Engineer: The target is coiled-coil-helix-coiled-coil-helix domain-containing protein 7 from Ciona intestinalis, or possibly one domain of it.

Target: MAGKKTTNYFNRDVNPCVEEQKESIACLEGNNYKKDKCNIPFANYQECVGFWKNVSRKRNQQGIQPAIPTLSEQEQIKRFLGDKLPYIALSDS

The starting 87-residue minibinder: MKSKKEKIREVAEELVEEIGEENGLSEDEKKEMLEIAIKLLNIVFKSKMEKDKTLNLELLDMIKNPDFKENLKKIIKKAYKKLKKLQ

This is the structural model for those sequences.
């Protein structure tokens, strides 16, 4: 079955917030692109971006590569933090 | 006058009760979902507070909007399902 893209612009190694972003896009598509109806997924996506940006900044300052954590590292961090994660994770893994 | 924390909890309880009735949730499932709902509302409140100093009134207005309410319930349910998979 053709037509499924797996990694082009939604690679979690580059963007830890892929699913949160997809939810924001789905909200816009379902509401005629009226942003004021999508504040919830936007706020959650922004918290996700801020969290991983901070993680990446700290890793870069410590000389850790890659600065953006790998998928395995992302899952370890999310599992470790549990309910202390500052956003609602929507990823399947 | 109710505090921001009390208002958020009341809204979260209303949302979880509706989801529970719509989906046949047990009381234990509602308790787990309530923590997710409170967390999500706090995220929304934080974002709105940076842009609007009268956030308490806007949160109440936002819940009256059925599209906003349904989107909130959808994300709460999706997060709950993922939490159950991790356990």
């Amino acid at each position: 079955m053709a037509g499924k893209k797996t990694t082009n612009y939604f690679n979690r190694d580059v963007n830890p917030c892929v699913e949160e972003q997809k939810e924001s896009i789905a909200c816009l598509e379902g509401n005629n692109y009226k942003k004021d109806k999508c504040n919830i997924p936007f706020a959650n996506y922004q918290e996700c971006v801020g969290f991983w940006k901070n993680v990446s900044r700290k890793r870069n300052q410590q000389g850790i590569q890659p600065a953006i954590p790998t998928l395995s590292e992302q899952e370890q961090i999310k599992r470790f933090l549990g309910d202390k994660l500052p956003y609602i994770a929507l990823s399947d893994s | 006058m109710k505090s921001k924390k009390e208002k958020i909890r009341e809204v979260a309880e209303e949302l979880v009760e509706e989801i529970g009735e719509e989906n046949g949730l047990s009381e234990d499932e509602k308790k787990e979902m309530l923590e997710i709902a409170i967390k999500l509302l706090n995220i929304v409140f934080k974002s709105k507070m940076e842009k609007d100093k009268t956030l308490n009134l806007e949160l109440l207005d936002m819940i009256k909007n059925p599209d906003f309410k349904e989107n909130l319930k959808k994300i709460i349910k999706k997060a709950y399902k993922k939490l159950k998979k991790l356990q």

Where does it sit?

Analyst: Its second and fourth helices face a helical patch around target I40 and a loop around target I88. Structures and binding changes alike are computed, not measured in a lab.

Engineer: In the first trial, does the binder gain or lose affinity with K39L/I75A/K78L?

Analyst: It is predicted to lose affinity, with no reliable placement on the target. Originally, binder K39 hydrogen-bonds to the backbone of target D83 and L85, I75 rests on target E23, I40 and P41, and K78 pairs with target E23. Leucines cannot supply those polar contacts and alanine offers less surface, so any of these could matter.

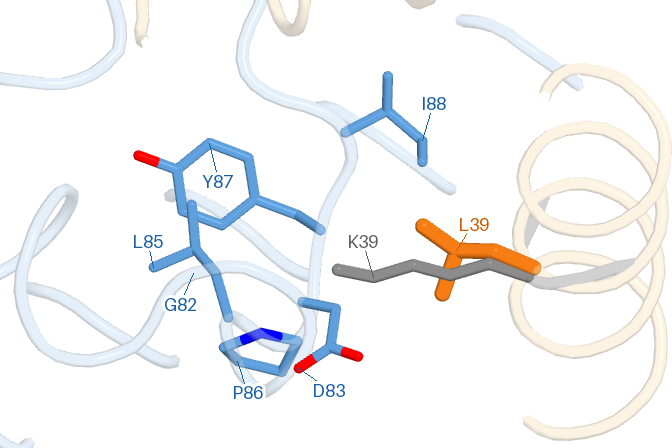
K39L laid onto the earlier pose near target D83, L85 and I88, with the old side chain gray, the new orange and target residues blue. Dashes in these pictures mark polar contacts in a single prediction; the text counts only contacts that most of the models share.

Engineer: How would binding shift with L40V/I43D?

Analyst: It would likely weaken, and the pose becomes uncertain. Binder L40 lies against target I40, N44 and I88, and binder I43 against target A43, E47 and Y87. Valine has less reach, while aspartate probably brings unwelcome negative charge beside that glutamate.

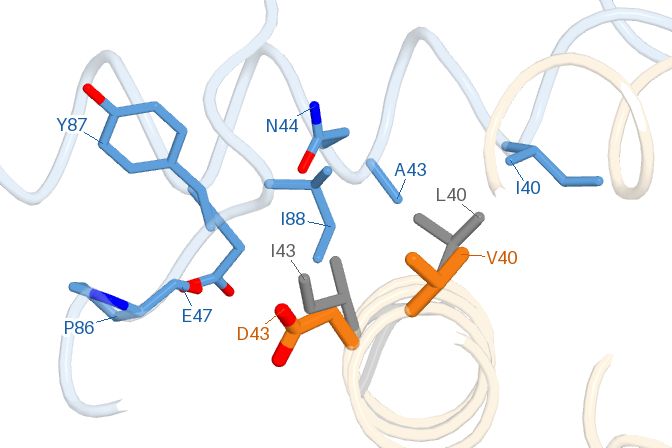
L40V/I43D laid onto the earlier pose near target I40, E47 and Y87.

Engineer: How would K39V/K74R change the interaction?

Analyst: It would probably weaken it, leaving no dependable pose. Arginine could in principle keep binder K74's salt bridge to target E23. Valine cannot replace lysine's bonds to the target loop, making it the likelier cause.

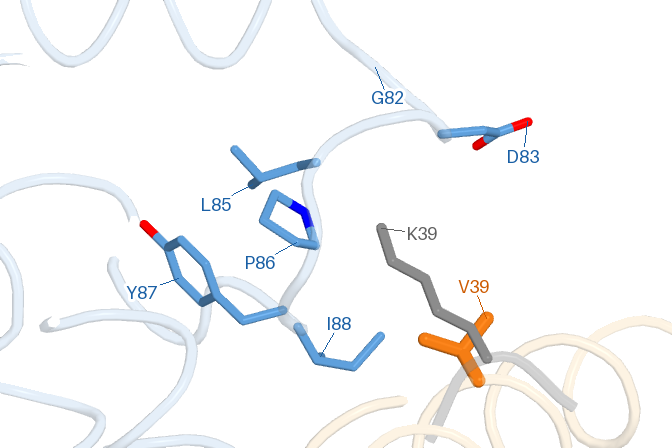
K39V near target D83, L85 and I88.

Engineer: Does K48R/K82F gain or lose affinity?

Analyst: Neither; predicted affinity is about the same. Binder residue 48 only grazes target N39 either way. Binder F82 still rests on target A89, L90 and S91, but lacks lysine's bond to the S91 backbone and salt bridge to D92. Those links seem dispensable, or else compensated.

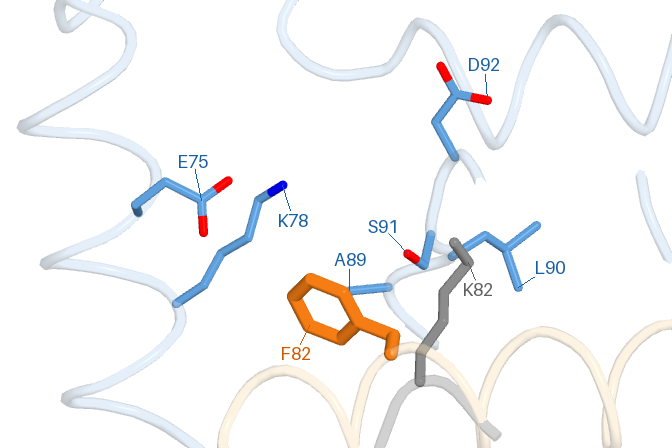
K82F near target A89, L90, S91 and D92.

Engineer: How would binding shift with K39V/I43Q?

Analyst: It would likely weaken, with no settled pose. Valine again removes the binder amine that bonds to the target loop, and glutamine puts a polar group where isoleucine meets target A43 and Y87. Their effects cannot be separated.

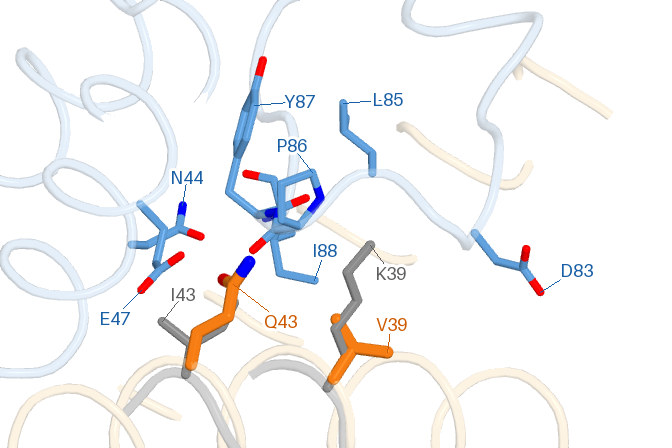
K39V/I43Q laid onto the earlier pose near target E47, D83, L85 and Y87.

Engineer: What would L40E/F68W/L72F do to the interaction?

Analyst: It is expected to weaken it, and the binder's placement is unclear. All the original side chains touch target I40. Glutamate brings charge to that oily surface, and the larger rings may crowd it.

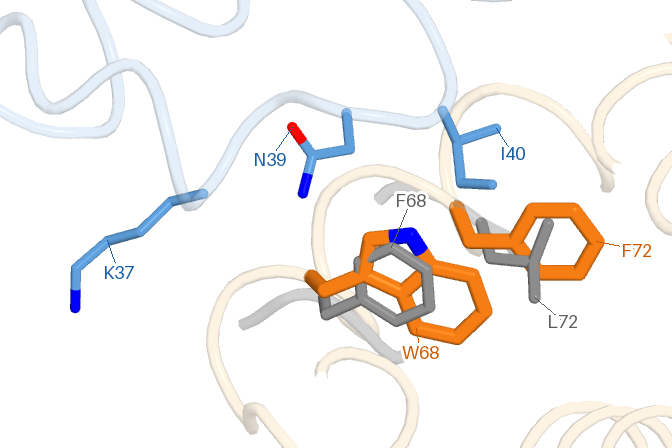
F68W/L72F near target K37, N39 and I40.

Engineer: Does affinity rise or fall with L40E/L72N?

Analyst: It falls in the prediction, again without a trustworthy pose. Both binder leucines contacting target I40 become polar. Burying glutamate is a plausible cost shared with the previous trial, though it is not isolated.

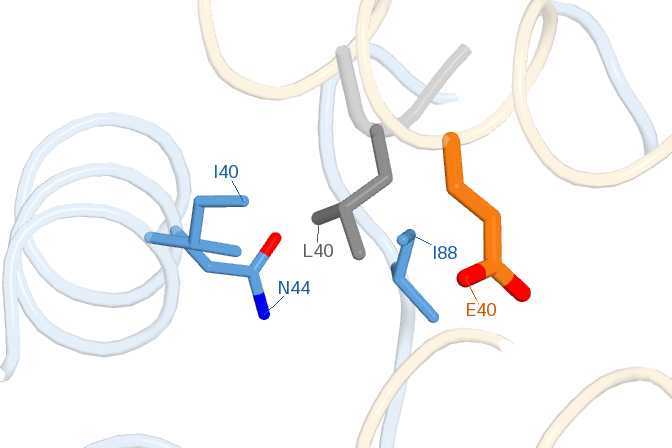
L40E near target I40, N44 and I88.

Engineer: How would binding respond to V44Y/N56D/I75F?

Analyst: It would probably strengthen, so this becomes the working design. Binder Y44 keeps valine's contact with target I40 and adds N39. Binder F75 keeps target E23 and I40, trading P41 for N44 and L90. Loop residue 56 makes no lasting contact either way. The rings may cover the surface better, although binder K74 loses its salt bridge to target E23.

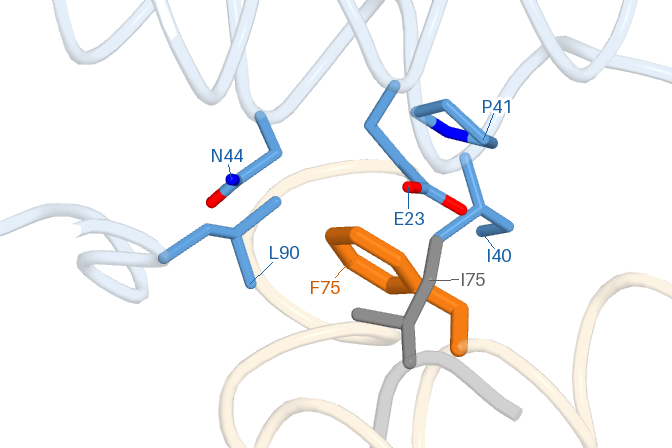
I75F near target E23, I40, P41, N44 and L90.

Engineer: How would K39M/K85I change the interaction?

Analyst: It would likely weaken it greatly, with no credible pose. Binder K85 only brushes target D92, whereas K39 bonds to the target backbone and leans on Y87 and I88. Methionine is long but has no amine, suggesting that length alone is insufficient.

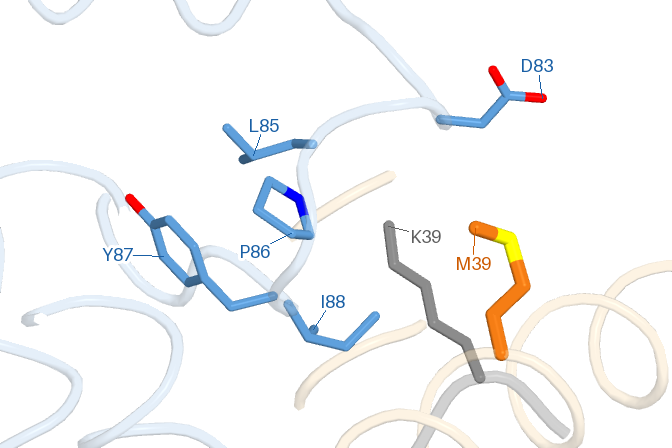
K39M laid onto the earlier pose near target D83, L85, Y87 and I88.

Engineer: Does L41P/L72G gain or lose affinity?

Analyst: It gains a great deal of predicted affinity and becomes the working design. Binder residue 41 loses its faint contact with target I40, and G72 only skims that residue where leucine packed against it. Elsewhere, binder I36 now meets target I88, and binder K39 adds a bond to the target G82 backbone, while binder Y44 leaves target N39. Proline and glycine usually destabilize helices; they may let these reseat, but the contacts do not really explain the gain.

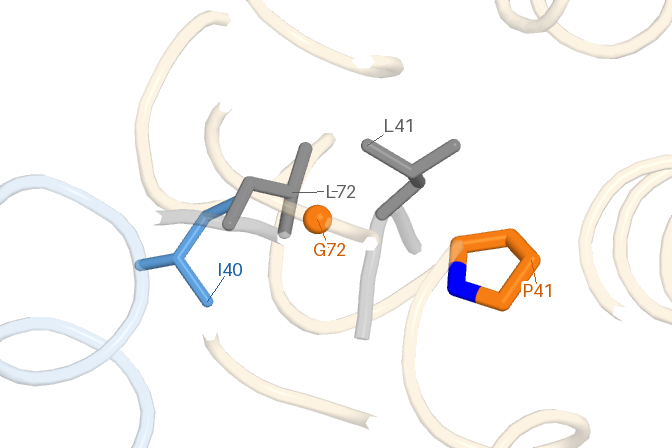
L41P/L72G near target I40.

Engineer: How would binding shift with I36E/I43H?

Analyst: It would likely weaken sharply, and the pose is unresolved. Both binder isoleucines touch target I88, with I43 also against target A43, N44 and Y87. Charged glutamate and polar histidine probably suit this largely hydrophobic patch poorly.

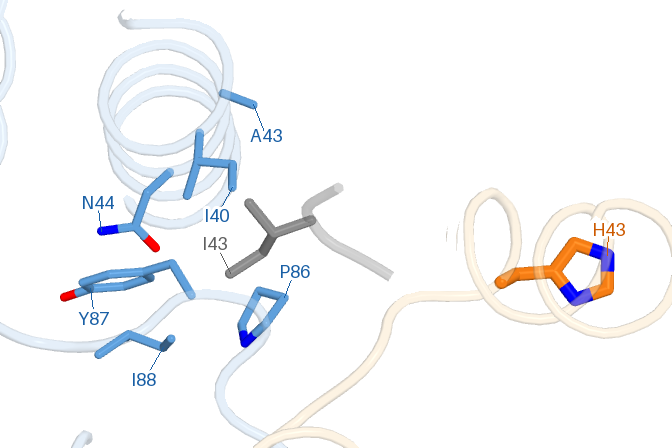
I43H laid onto the earlier pose near target A43, N44, Y87 and I88.

Engineer: How would M62L/K69R affect the interaction?

Analyst: It is predicted to strengthen it, and both changes join the working design. Neither position, in the binder's third and fourth helices respectively, contacts the target consistently before or after, so the contacts offer no explanation.

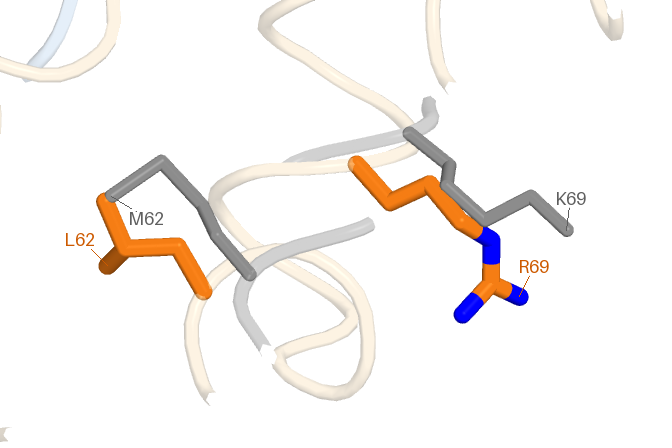
M62L/K69R, with no target residue close enough to draw.

Engineer: Is affinity gained or lost with S47A/N65D?

Analyst: Neither; modelled affinity is roughly conserved, and the working design stays. Binder residue 47 grazes target A43 as serine or alanine, and loop residue 65 has no steady partner. Binder L86 loses contact with target S91, apparently at little cost.

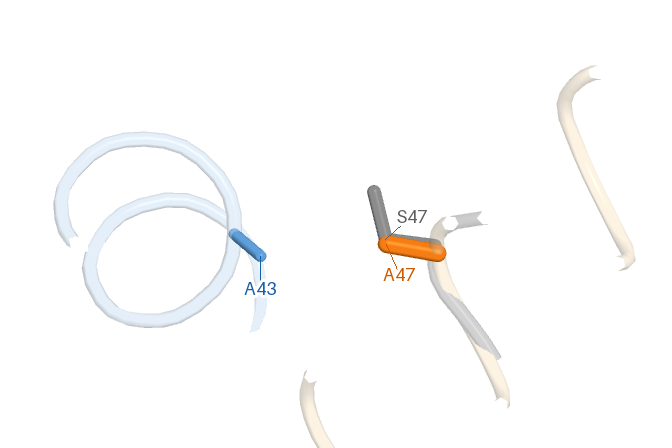
S47A near target A43.

Engineer: How would binding shift with K51R/F68P/F75W?

Analyst: It would likely weaken greatly, with no convincing placement. Binder K51 and F68 only brush target N39 and I40, respectively, but F75 nestles among target E23, I40, P41, N44 and I88. Tryptophan may be too large there, or proline may distort the fourth helix.

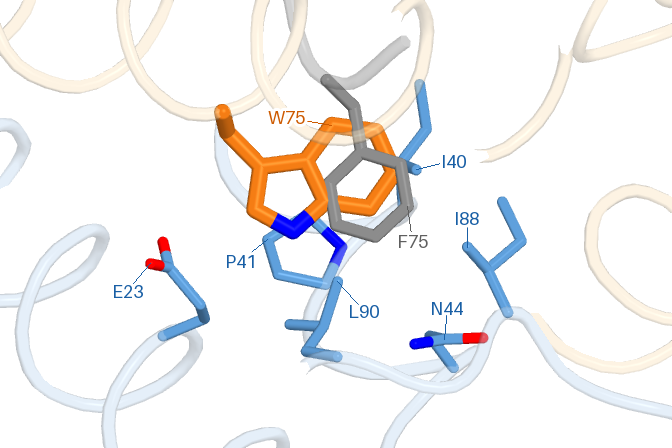
F75W near target E23, I40, P41, N44 and I88.

Engineer: What would L40I/L83K do to the interaction?

Analyst: It is expected to weaken it greatly, though a pose persists. Isoleucine keeps leucine's contacts with target I40 and I88. Binder residue 83 goes from skimming target A89, L90 and S91 to just A89, and binder L86 leaves target S91, while new polar links form to target K37. Loosening beside the target loop may contribute, but these shifts hardly explain so large a drop.

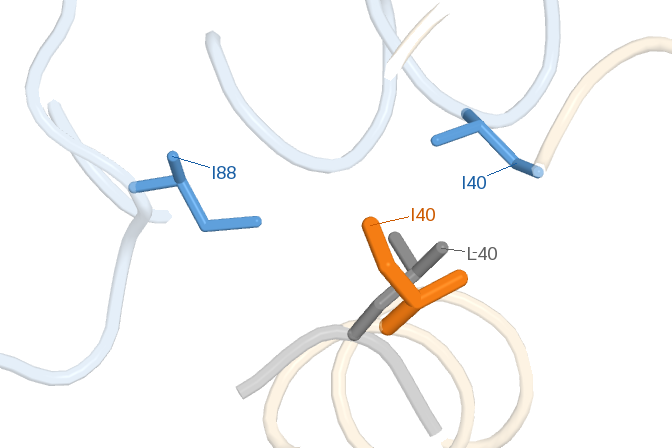
L40I near target I40 and I88.

Engineer: Does G72D/L86E gain or lose affinity?

Analyst: It loses much predicted affinity, and no reliable pose remains. Binder G72 sits close to target I40, and binder L86 rests on target S91 and D92. The new acids would face a hydrophobic side chain and a like charge, respectively, both plausibly unfavorable.

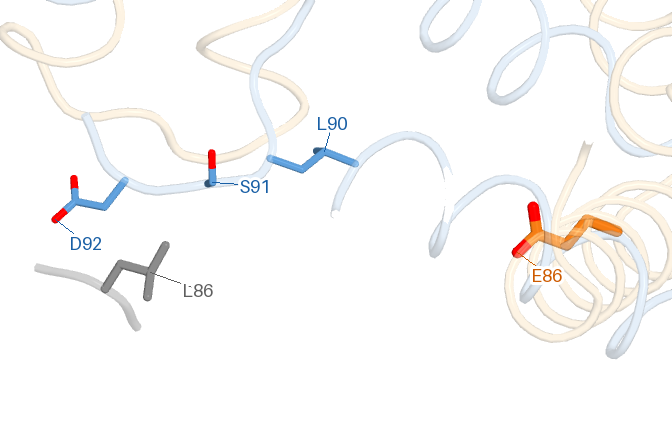
L86E laid onto the earlier pose near target L90, S91 and D92.

Engineer: Which design comes out best?

Analyst: The one carrying L41P/V44Y/N56D/M62L/K69R/L72G/I75F, with a confidently modelled interface and far better predicted binding than the start.

Final design: MKSKKEKIREVAEELVEEIGEENGLSEDEKKEMLEIAIKLPNIYFKSKMEKDKTLDLELLDLIKNPDFRENGKKFIKKAYKKLKKLQ

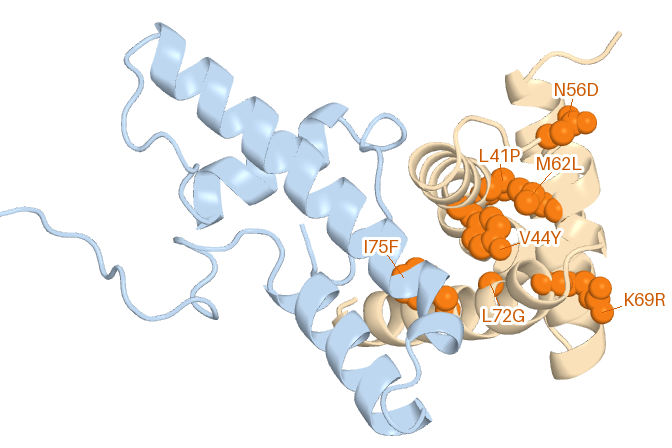
The final complex, with the target pale blue, the binder pale orange and side chains that differ from the start as orange spheres.

Engineer: What does this target want from a binder?

Analyst: The predictions favor hydrophobic cover over target I40, Y87 and I88, supplied by binder I36, L40 and I43 with aromatic Y44 and F75. They favor lysine at binder 39, which in the final model bonds to the backbone of target L85 and Y87. Around the edge, binder K46 pairs with target E47, binder K78 and K82 pair with target E23, and binder L86 rests on target S91 and D92. Glycine at binder 72 is favored alongside proline at 41.

Every trial combines changes, so individual credit is tentative. Still, the predictions argue against nonpolar replacements at binder 39, polar or acidic residues at 36, 40 and 43, acids at 72 and 86, and alanine or tryptophan at 75.